The target is an EfeO-type cupredoxin-like domain-containing protein from Halorubrum.

Target sequence: MKRREYLGCVSIMSVTMLSGCSGLDAEESGTVRAPDDALHNIDVEQGQTIRVEIDNREGFATDVILEDPGGNDVFNEIVETEGSFTHTAEQSGVFRVIIFPDGTASYEIYIED

Starting nanobody (VHH) sequence: QVQLQESGGGLVQAGGSLRLSCAASGSDVDFRYLTWYRQAPGKQREWVATMIYDGREKYASSVEGRFTLSRDNAKNTVYLQMNSLKPEDTAVYYCNLPTPYSSYWGQGTQVTVSS

Folding the sequences together gives this model.
């Protein structure tokens, strides 16, 4: 079934195209495998909502941390299968998402108005 | 169980250079994402630079090209070389180590850049 689900994604990250793959494009996405971790700095404006989606594909769990612009933890969650976590920014600035898999995790990070 | 100590701050004229150090001690020190933040008087603390365990380095746009990270694994120390300093770089500089269990912070070192 590939008609509509092929929404525009192609040479990817390298990605010759800016975006437009699905109805809602992630700000950041990827797959990470231990012993590596993922770290993303994202620019967010006050009032926007950050949504982090985690799929723990292998291993027992993935830890996910969201830090505010001052480096304070906003949430620190453990994901054994899959999870979706949100935070509405109380201040503008660079937020940091850190993903610590013990096996393999896929993730998507969205910024919503 | 991890302790971080910054050093190397001081007073310097604009255009000058300083090298900050962040020495880590404690059991099983792991420099996965050792990070520098800074806080100027009356401002919120802001991200400056992160050294990633795989050798990649990330910098805030305000310091990119002027600040450089490096490390000495034998001393469990990460350095922040700050060149072409400007008065707006005046701040207390903190090192930070995020982990799944706890985020560790140093006590800070003052950097003052005079015009």
């Amino acid at each position: 079934m590939k008609r509509r689900e092929y929404l525009g994604c192609v040479s990817i990250m390298s990605v010759t195209m800016l975006s437009g793959c699905s109805g809602l494009d992630a700000e950041e996405s990827g797959t990470v495998r231990a012993p590596d971790d993922a770290l993303h700095n994202i620019d967010v404006e006050q009032g926007q909502t950050i949504r982090v989606e985690i799929d723990n594909r292998e291993g027992f769990a993935t830890d996910v941390i969201l830090e505010d612009p001052g480096g304070n933890d906003v949430f620190n969650e453990i994901v054994e299968t899959e999870g979706s976590f949100t935070h509405t920014a109380e201040q503008s600035g660079v937020f940091r998402v850190i993903i610590f898999p013990d096996g393999t995790a896929s993730y998507e990070i969205y910024i919503e108005d | 169980q991890v302790q971080l100590q910054e050093s190397g701050g001081g007073l310097v004229q604009a255009g000058g250079s300083l090298r900050l150090s962040c020495a880590a001690s404690g059991s099983d020190v792991d420099f996965r994402y050792l990070t520098w933040y800074r806080q100027a008087p009356g401002k919120q603390r802001e991200w400056v630079a992160t050294m990633i365990y795989d050798g990649r380095e990330k910098y805030a746009s305000s310091v990119e090209g002027r600040f450089t990270l490096s490390r000495d694994n034998a001393k469990n120390t990460v350095y922040l070389q700050m060149n072409s300093l400007k008065p707006e770089d005046t701040a207390v500089y903190y090192c930070n180590l995020p982990t799944p269990y706890s985020s560790y912070w140093g006590q800070g070192t003052q950097v003052t850049v005079s015009s």

All structures and outcomes described here are computational predictions, and none has been tested experimentally.

The replacement R32T, in CDR1 of the nanobody (numbered sequentially, as is the target), is computed to be strongly unfavorable relative to the starting design. Binder R32 lies against target D37, forms a salt bridge with it and hydrogen bonds to the backbone of target P35. The threonine variant cannot be placed on the target with confidence. Threonine is short and uncharged, so the likely cause is the loss of both the reach and the positive charge that suit this acidic loop.

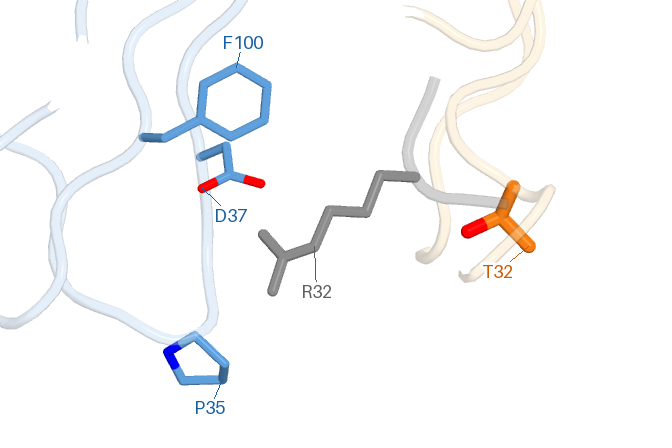
R32T is laid onto the earlier design's pose near target P35, D37 and F100, with the old side chain in gray, the new one in orange and target residues in blue. The close-ups each come from a single predicted structure, whose polar contacts are dashed; only those that persist from model to model count as bonds in the text.

T35L, also in CDR1, is computed to be unfavorable. Binder T35 rests against target R96 and forms a hydrogen bond with it, whereas the leucine design has no reliable predicted binding mode. Leucine is bulkier and has no hydroxyl, which suggests that a small polar residue is the better partner for this arginine.

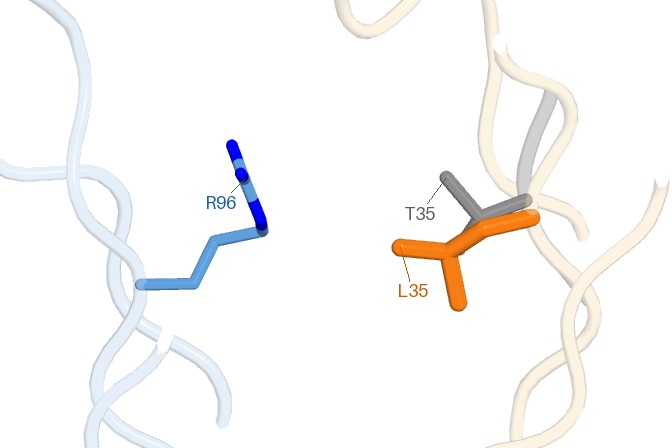
Close-up of T35L with target R96.

In CDR3, P100E has an unfavorable computed effect. Binder P100 sits against target D63 and F100, and its backbone hydrogen bonds to target N76. With glutamate, the placement of the nanobody becomes uncertain. A negative charge near target D63 may be repelled, and removing the proline ring may also loosen the loop.

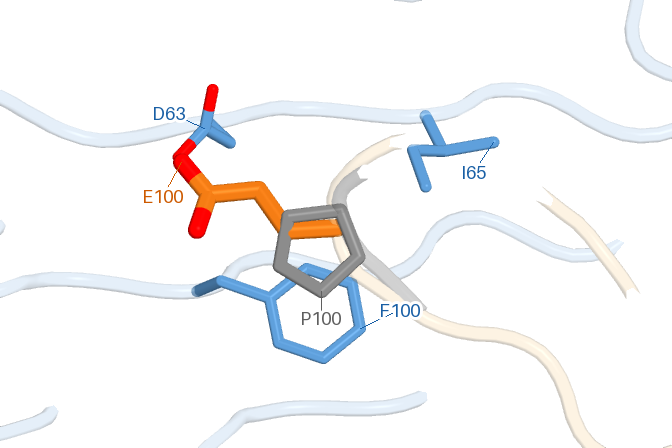
P100E is laid onto the earlier design's pose, with target D63, I65 and F100.

The design carrying Y53E in CDR2 is likewise computed to be unfavorable. Binder Y53 lies along target D36 and D37, hydrogen bonding to D36 and to the backbone of D37. No dependable complex is predicted for the variant. Glutamate removes the aromatic ring and brings a carboxylate toward neighboring aspartates, and either change could account for the result.

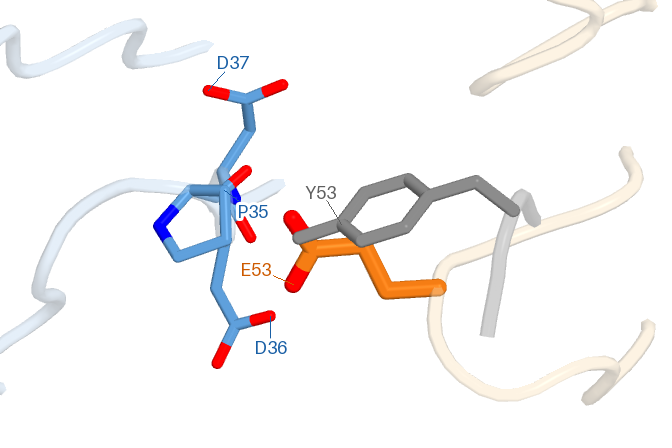
Y53E is laid onto the earlier design's pose, with target P35, D36 and D37.

For T99G in CDR3, the computed outcome is unfavorable. Binder T99 only grazes target I65 and F100, yet the glycine design has no well-defined position on the target. Such light contacts do not explain the loss, although the extra backbone freedom of glycine may make CDR3 less ordered.

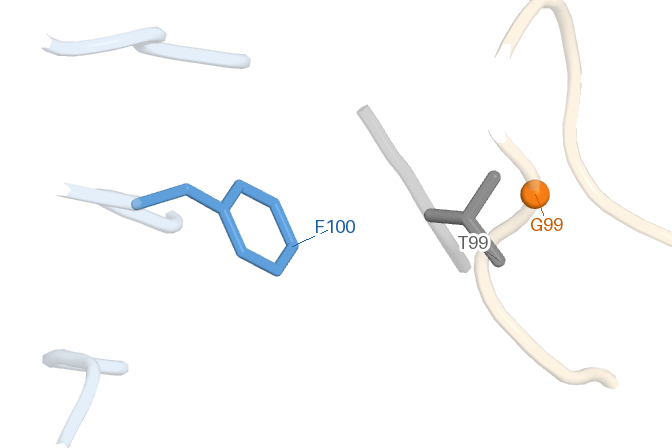
Close-up of T99G with target F100.

The neighboring CDR3 replacement P98L is computed to be favorable. Binder P98 contacts target I98, and leucine keeps that contact while extending to target F100. The longer nonpolar side chain probably covers this hydrophobic patch on the target's strands more fully.

The interface also adjusts elsewhere. Binder W47, in the framework, gains a contact with target V94 and a backbone-to-backbone hydrogen bond with target P69. Meanwhile, binder Y33 loses its hydrogen bonds to the backbone of target D37 and A38, and binder T35 no longer rests against target R96. P98L is carried forward, and this variant becomes the best design so far.

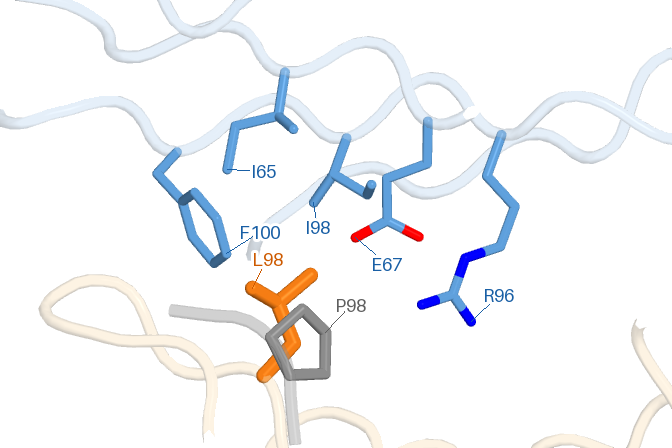
Close-up of P98L with target I65, E67, R96, I98 and F100.

Added to the P98L design, Y53V is computed to be strongly unfavorable. Here binder Y53 still lies against target D36 and D37 and hydrogen bonds to the D37 backbone. The valine variant yields no trustworthy arrangement of the two proteins. Valine adds no charge, so repulsion cannot be the only way to lose ground at this position, and the missing length and hydroxyl of tyrosine are plausible causes.

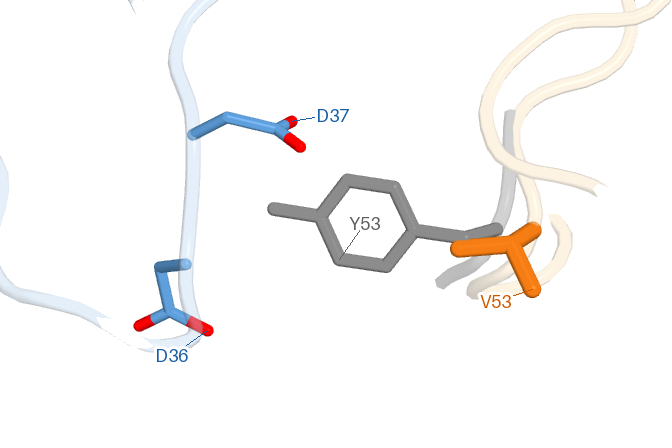
Close-up of Y53V with target D36 and D37.

A large unfavorable effect is computed for Y33H in CDR1. Binder Y33 spans target D37, L39, I98 and F100, linking the acidic loop to the hydrophobic patch. With histidine, the binding mode is unresolved. Its ring is aromatic but smaller and more polar, and probably cannot cover the same nonpolar surface.

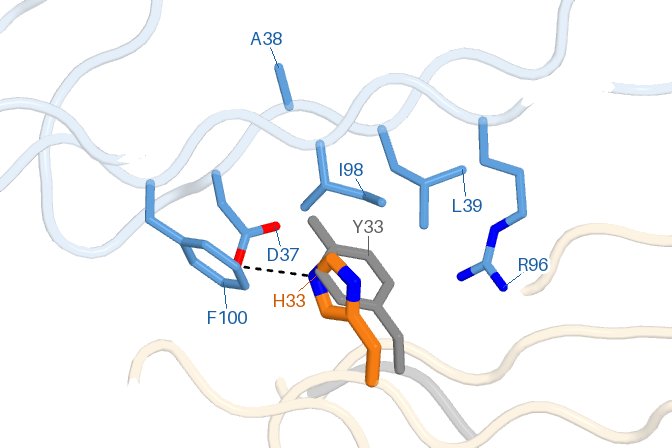
Close-up of Y33H with target D37, A38, L39, R96, I98 and F100.

P100L is computed to be highly unfavorable. In the best design so far, binder P100 lies against target F100, and the leucine variant cannot be positioned reliably. Leucine might seem a natural partner for a phenylalanine, but hydrophobicity alone appears insufficient here. Like glutamate, it may give up the rigidity of proline without supplying a compensating interaction.

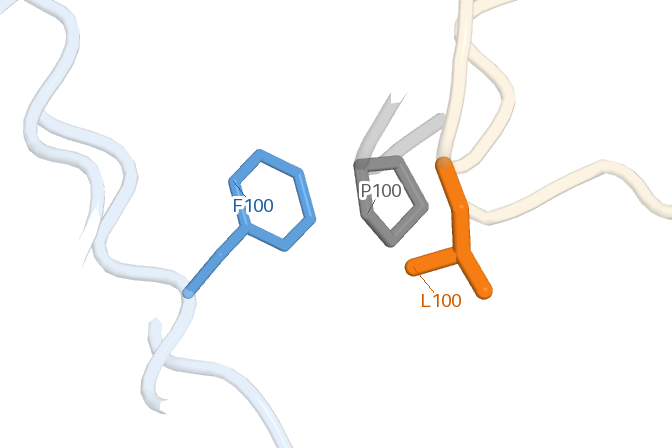
Close-up of P100L with target F100.

The computed effect of Y53S is strongly unfavorable. The tyrosine's contacts with target D36 and D37, including the hydrogen bond to the D37 backbone, give way to an uncertain complex. Serine retains a hydroxyl but holds it close to the binder's main chain, presumably too far from the target loop to stand in for that of tyrosine.

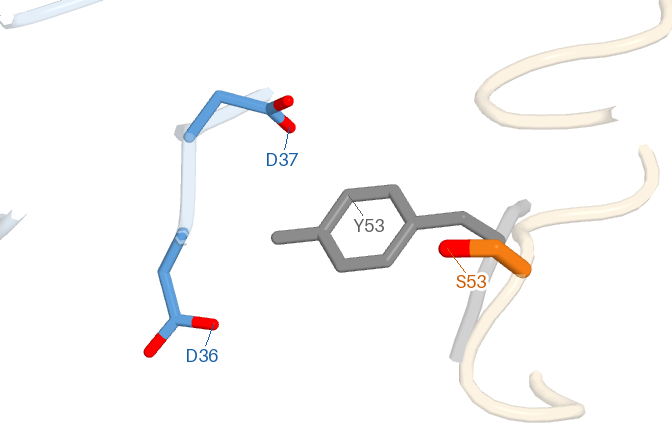
Close-up of Y53S with target D36 and D37.

I52F, in CDR2, is computed to be favorable. Binder I52 makes no consistent contact with the target, whereas phenylalanine reaches target L39. The larger ring seems to bridge a gap, adding nonpolar contact from a position that previously contributed none.

Alongside this, binder Y33 gains a hydrogen bond to target D37 and binder T35 again rests against target R96. Contacts are lost between binder Y33 and target I98, and between binder K58 and target L39. The replacement is kept, making I52F/P98L the best design so far.

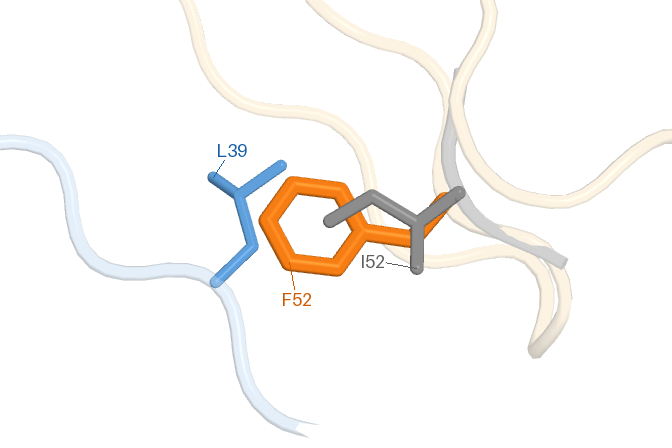
Close-up of I52F with target L39.

On this background, P100R gives a favorable computed result. Arginine preserves the proline's contact with target F100 and adds a hydrogen bond to the backbone of target P101, although binder Y37 loses a hydrogen bond to target E67. The long side chain can lie along an aromatic ring while its tip donates to a backbone carbonyl, which neither glutamate nor leucine can do. Its positive charge may also suit the acidic surroundings, though no salt bridge is seen. Those other replacements were made in earlier designs, so the comparison is indirect. P100R is retained, and I52F/P98L/P100R is now the best design so far.

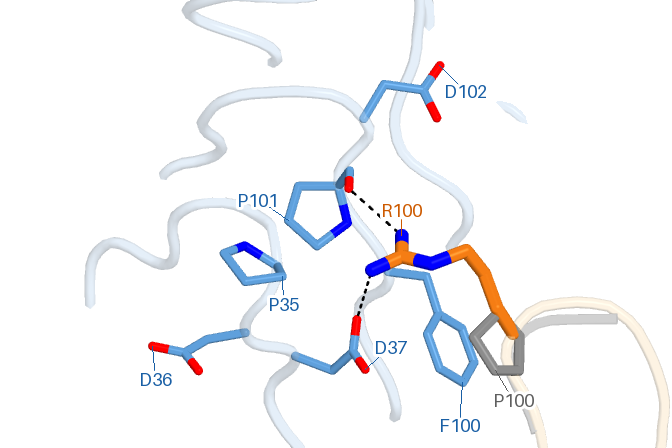
Close-up of P100R with target P35, D36, D37, F100, P101 and D102.

S103K, in CDR3, is computed to be essentially neutral. Binder S103 has no persistent target contact, while lysine forms salt bridges with target E67 and D73 and a hydrogen bond to the backbone of target G71. Binder Y37 also regains its hydrogen bond to target E67, and binder R100 gains one to the backbone of target P35. The added contacts do not explain the unchanged outcome. Possibly the cost of ordering a lysine and stripping water from charged groups offsets them. The replacement is not carried forward.

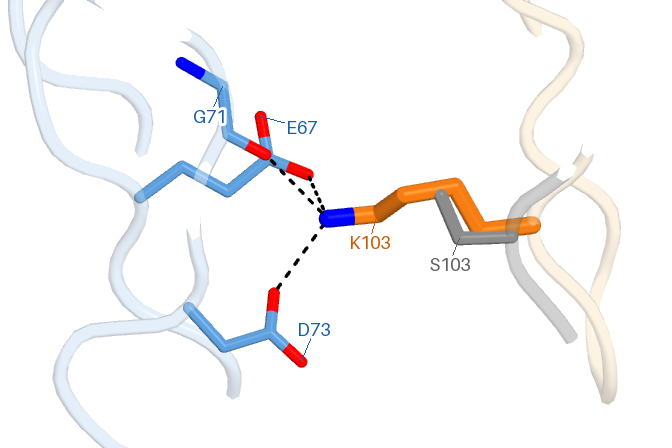
Close-up of S103K with target E67, G71 and D73.

F31R in CDR1 is computed to be strongly unfavorable. Neither phenylalanine nor arginine at this binder position makes lasting contact with the target. Binder R32 comes to lie against target D37, but binder Y53 loses its hydrogen bond to the D37 backbone. The effect is therefore probably indirect: F31 may support the loop conformations that present the contacting residues.

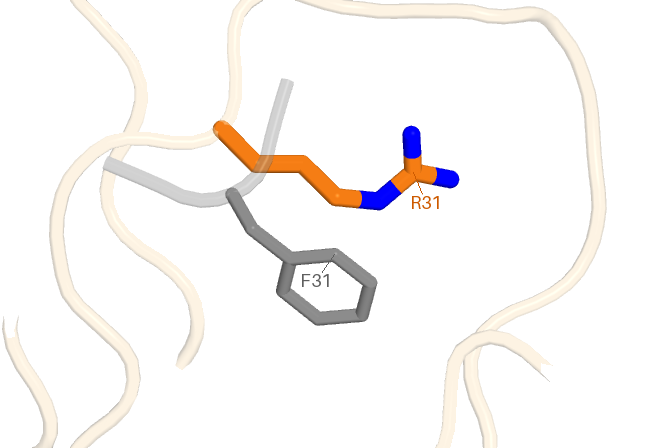
Close-up of F31R, with no target residue close enough to be drawn.

With Y53L, the computed change is large and unfavorable. In the best design so far, binder Y53 engages the target through its hydrogen bond to the backbone of D37. Leucine cannot make this bond and has no regular target contact, suggesting that nonpolar bulk is no substitute.

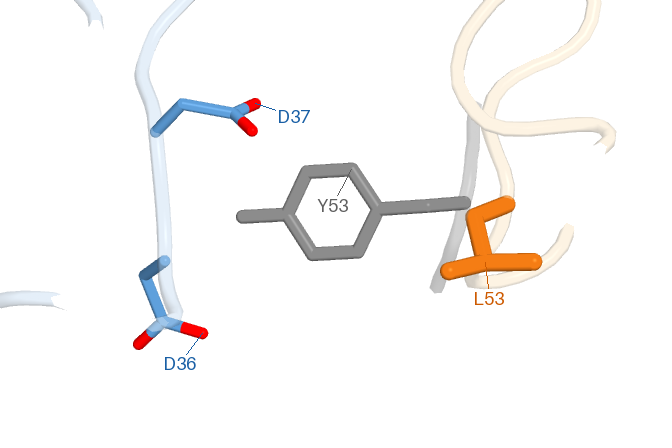
Close-up of Y53L with target D36 and D37.

Y33H, now introduced into I52F/P98L/P100R, is computed to be strongly unfavorable. Binder Y33 contacts target D37, L39 and F100 in this background, and histidine again leaves the complex without a credible predicted geometry. The gains made in CDR2 and CDR3 do not appear to make the larger ring dispensable.

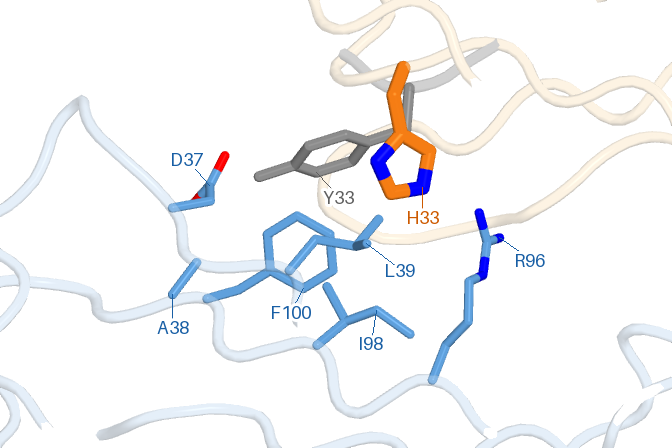
Y33H is laid onto the earlier design's pose, with target D37, A38, L39, R96, I98 and F100.

Y53F is computed to be highly unfavorable. The hydrogen bond from binder Y53 to the backbone of target D37 disappears, and phenylalanine only brushes target D36 and D37. Because this replacement removes just the hydroxyl, it points to that group as important. Together with the glutamate, valine, serine and leucine designs, it suggests that the position needs a hydrogen bond donor held at the distance a tyrosine ring provides.

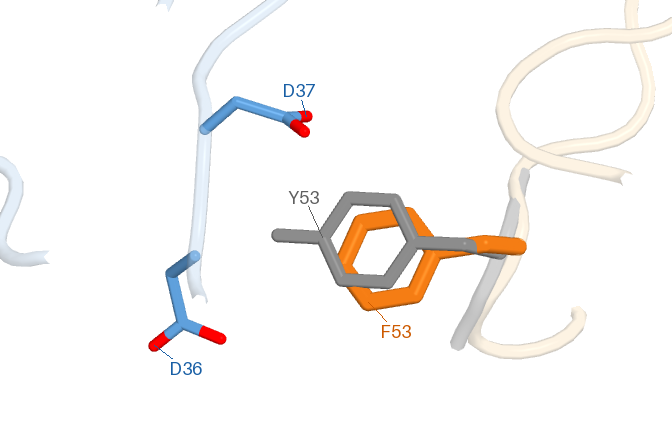
Close-up of Y53F with target D36 and D37.

The best design overall is I52F/P98L/P100R. It is computed to be far more favorable than the starting nanobody, and its interface is predicted with confidence.

Final sequence: QVQLQESGGGLVQAGGSLRLSCAASGSDVDFRYLTWYRQAPGKQREWVATMFYDGREKYASSVEGRFTLSRDNAKNTVYLQMNSLKPEDTAVYYCNLLTRYSSYWGQGTQVTVSS

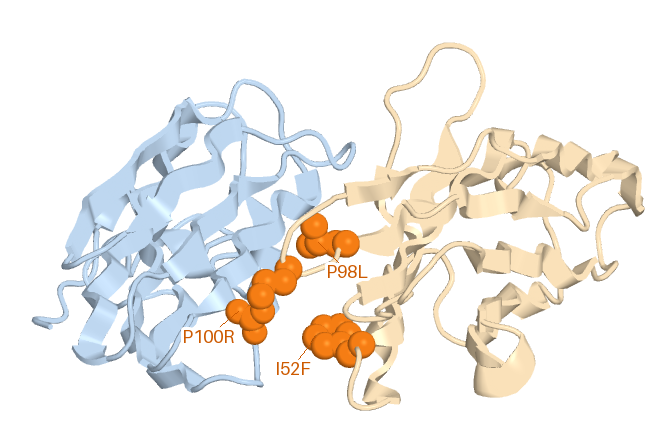
The whole final complex, with the target in pale blue, the binder in pale orange and the side chains that differ from the start as orange spheres.

For this target, the predictions favor a binder that engages the acidic loop and the adjacent hydrophobic strands together. The loop from target P35 to D37 is best met by a long, positively charged residue at binder position 32 and by tyrosine, with its hydroxyl, at 53. Target L39, I98 and F100 favor substantial nonpolar or aromatic side chains, supplied by binder Y33, F52 and L98. Arginine at binder position 100 combines contact with target F100 and a hydrogen bond to the P101 backbone. Target R96 pairs with the small hydroxyl-bearing binder residues T35 and T50. Framework residues, which were not varied, complete the modelled interface: binder Y37, R45 and W105 meet the target's G70–G71 loop, and binder W47 meets target N41 and V94.

The predictions argue against shortening binder R32 or Y33, removing the hydroxyl of T35 or Y53, and placing glutamate at 53 or 100 or leucine at 100. They also disfavor arginine at binder position 31 and glycine at 99, although these positions make little or no target contact. Extra salt bridges, such as those from lysine at binder position 103, do not by themselves improve predicted binding.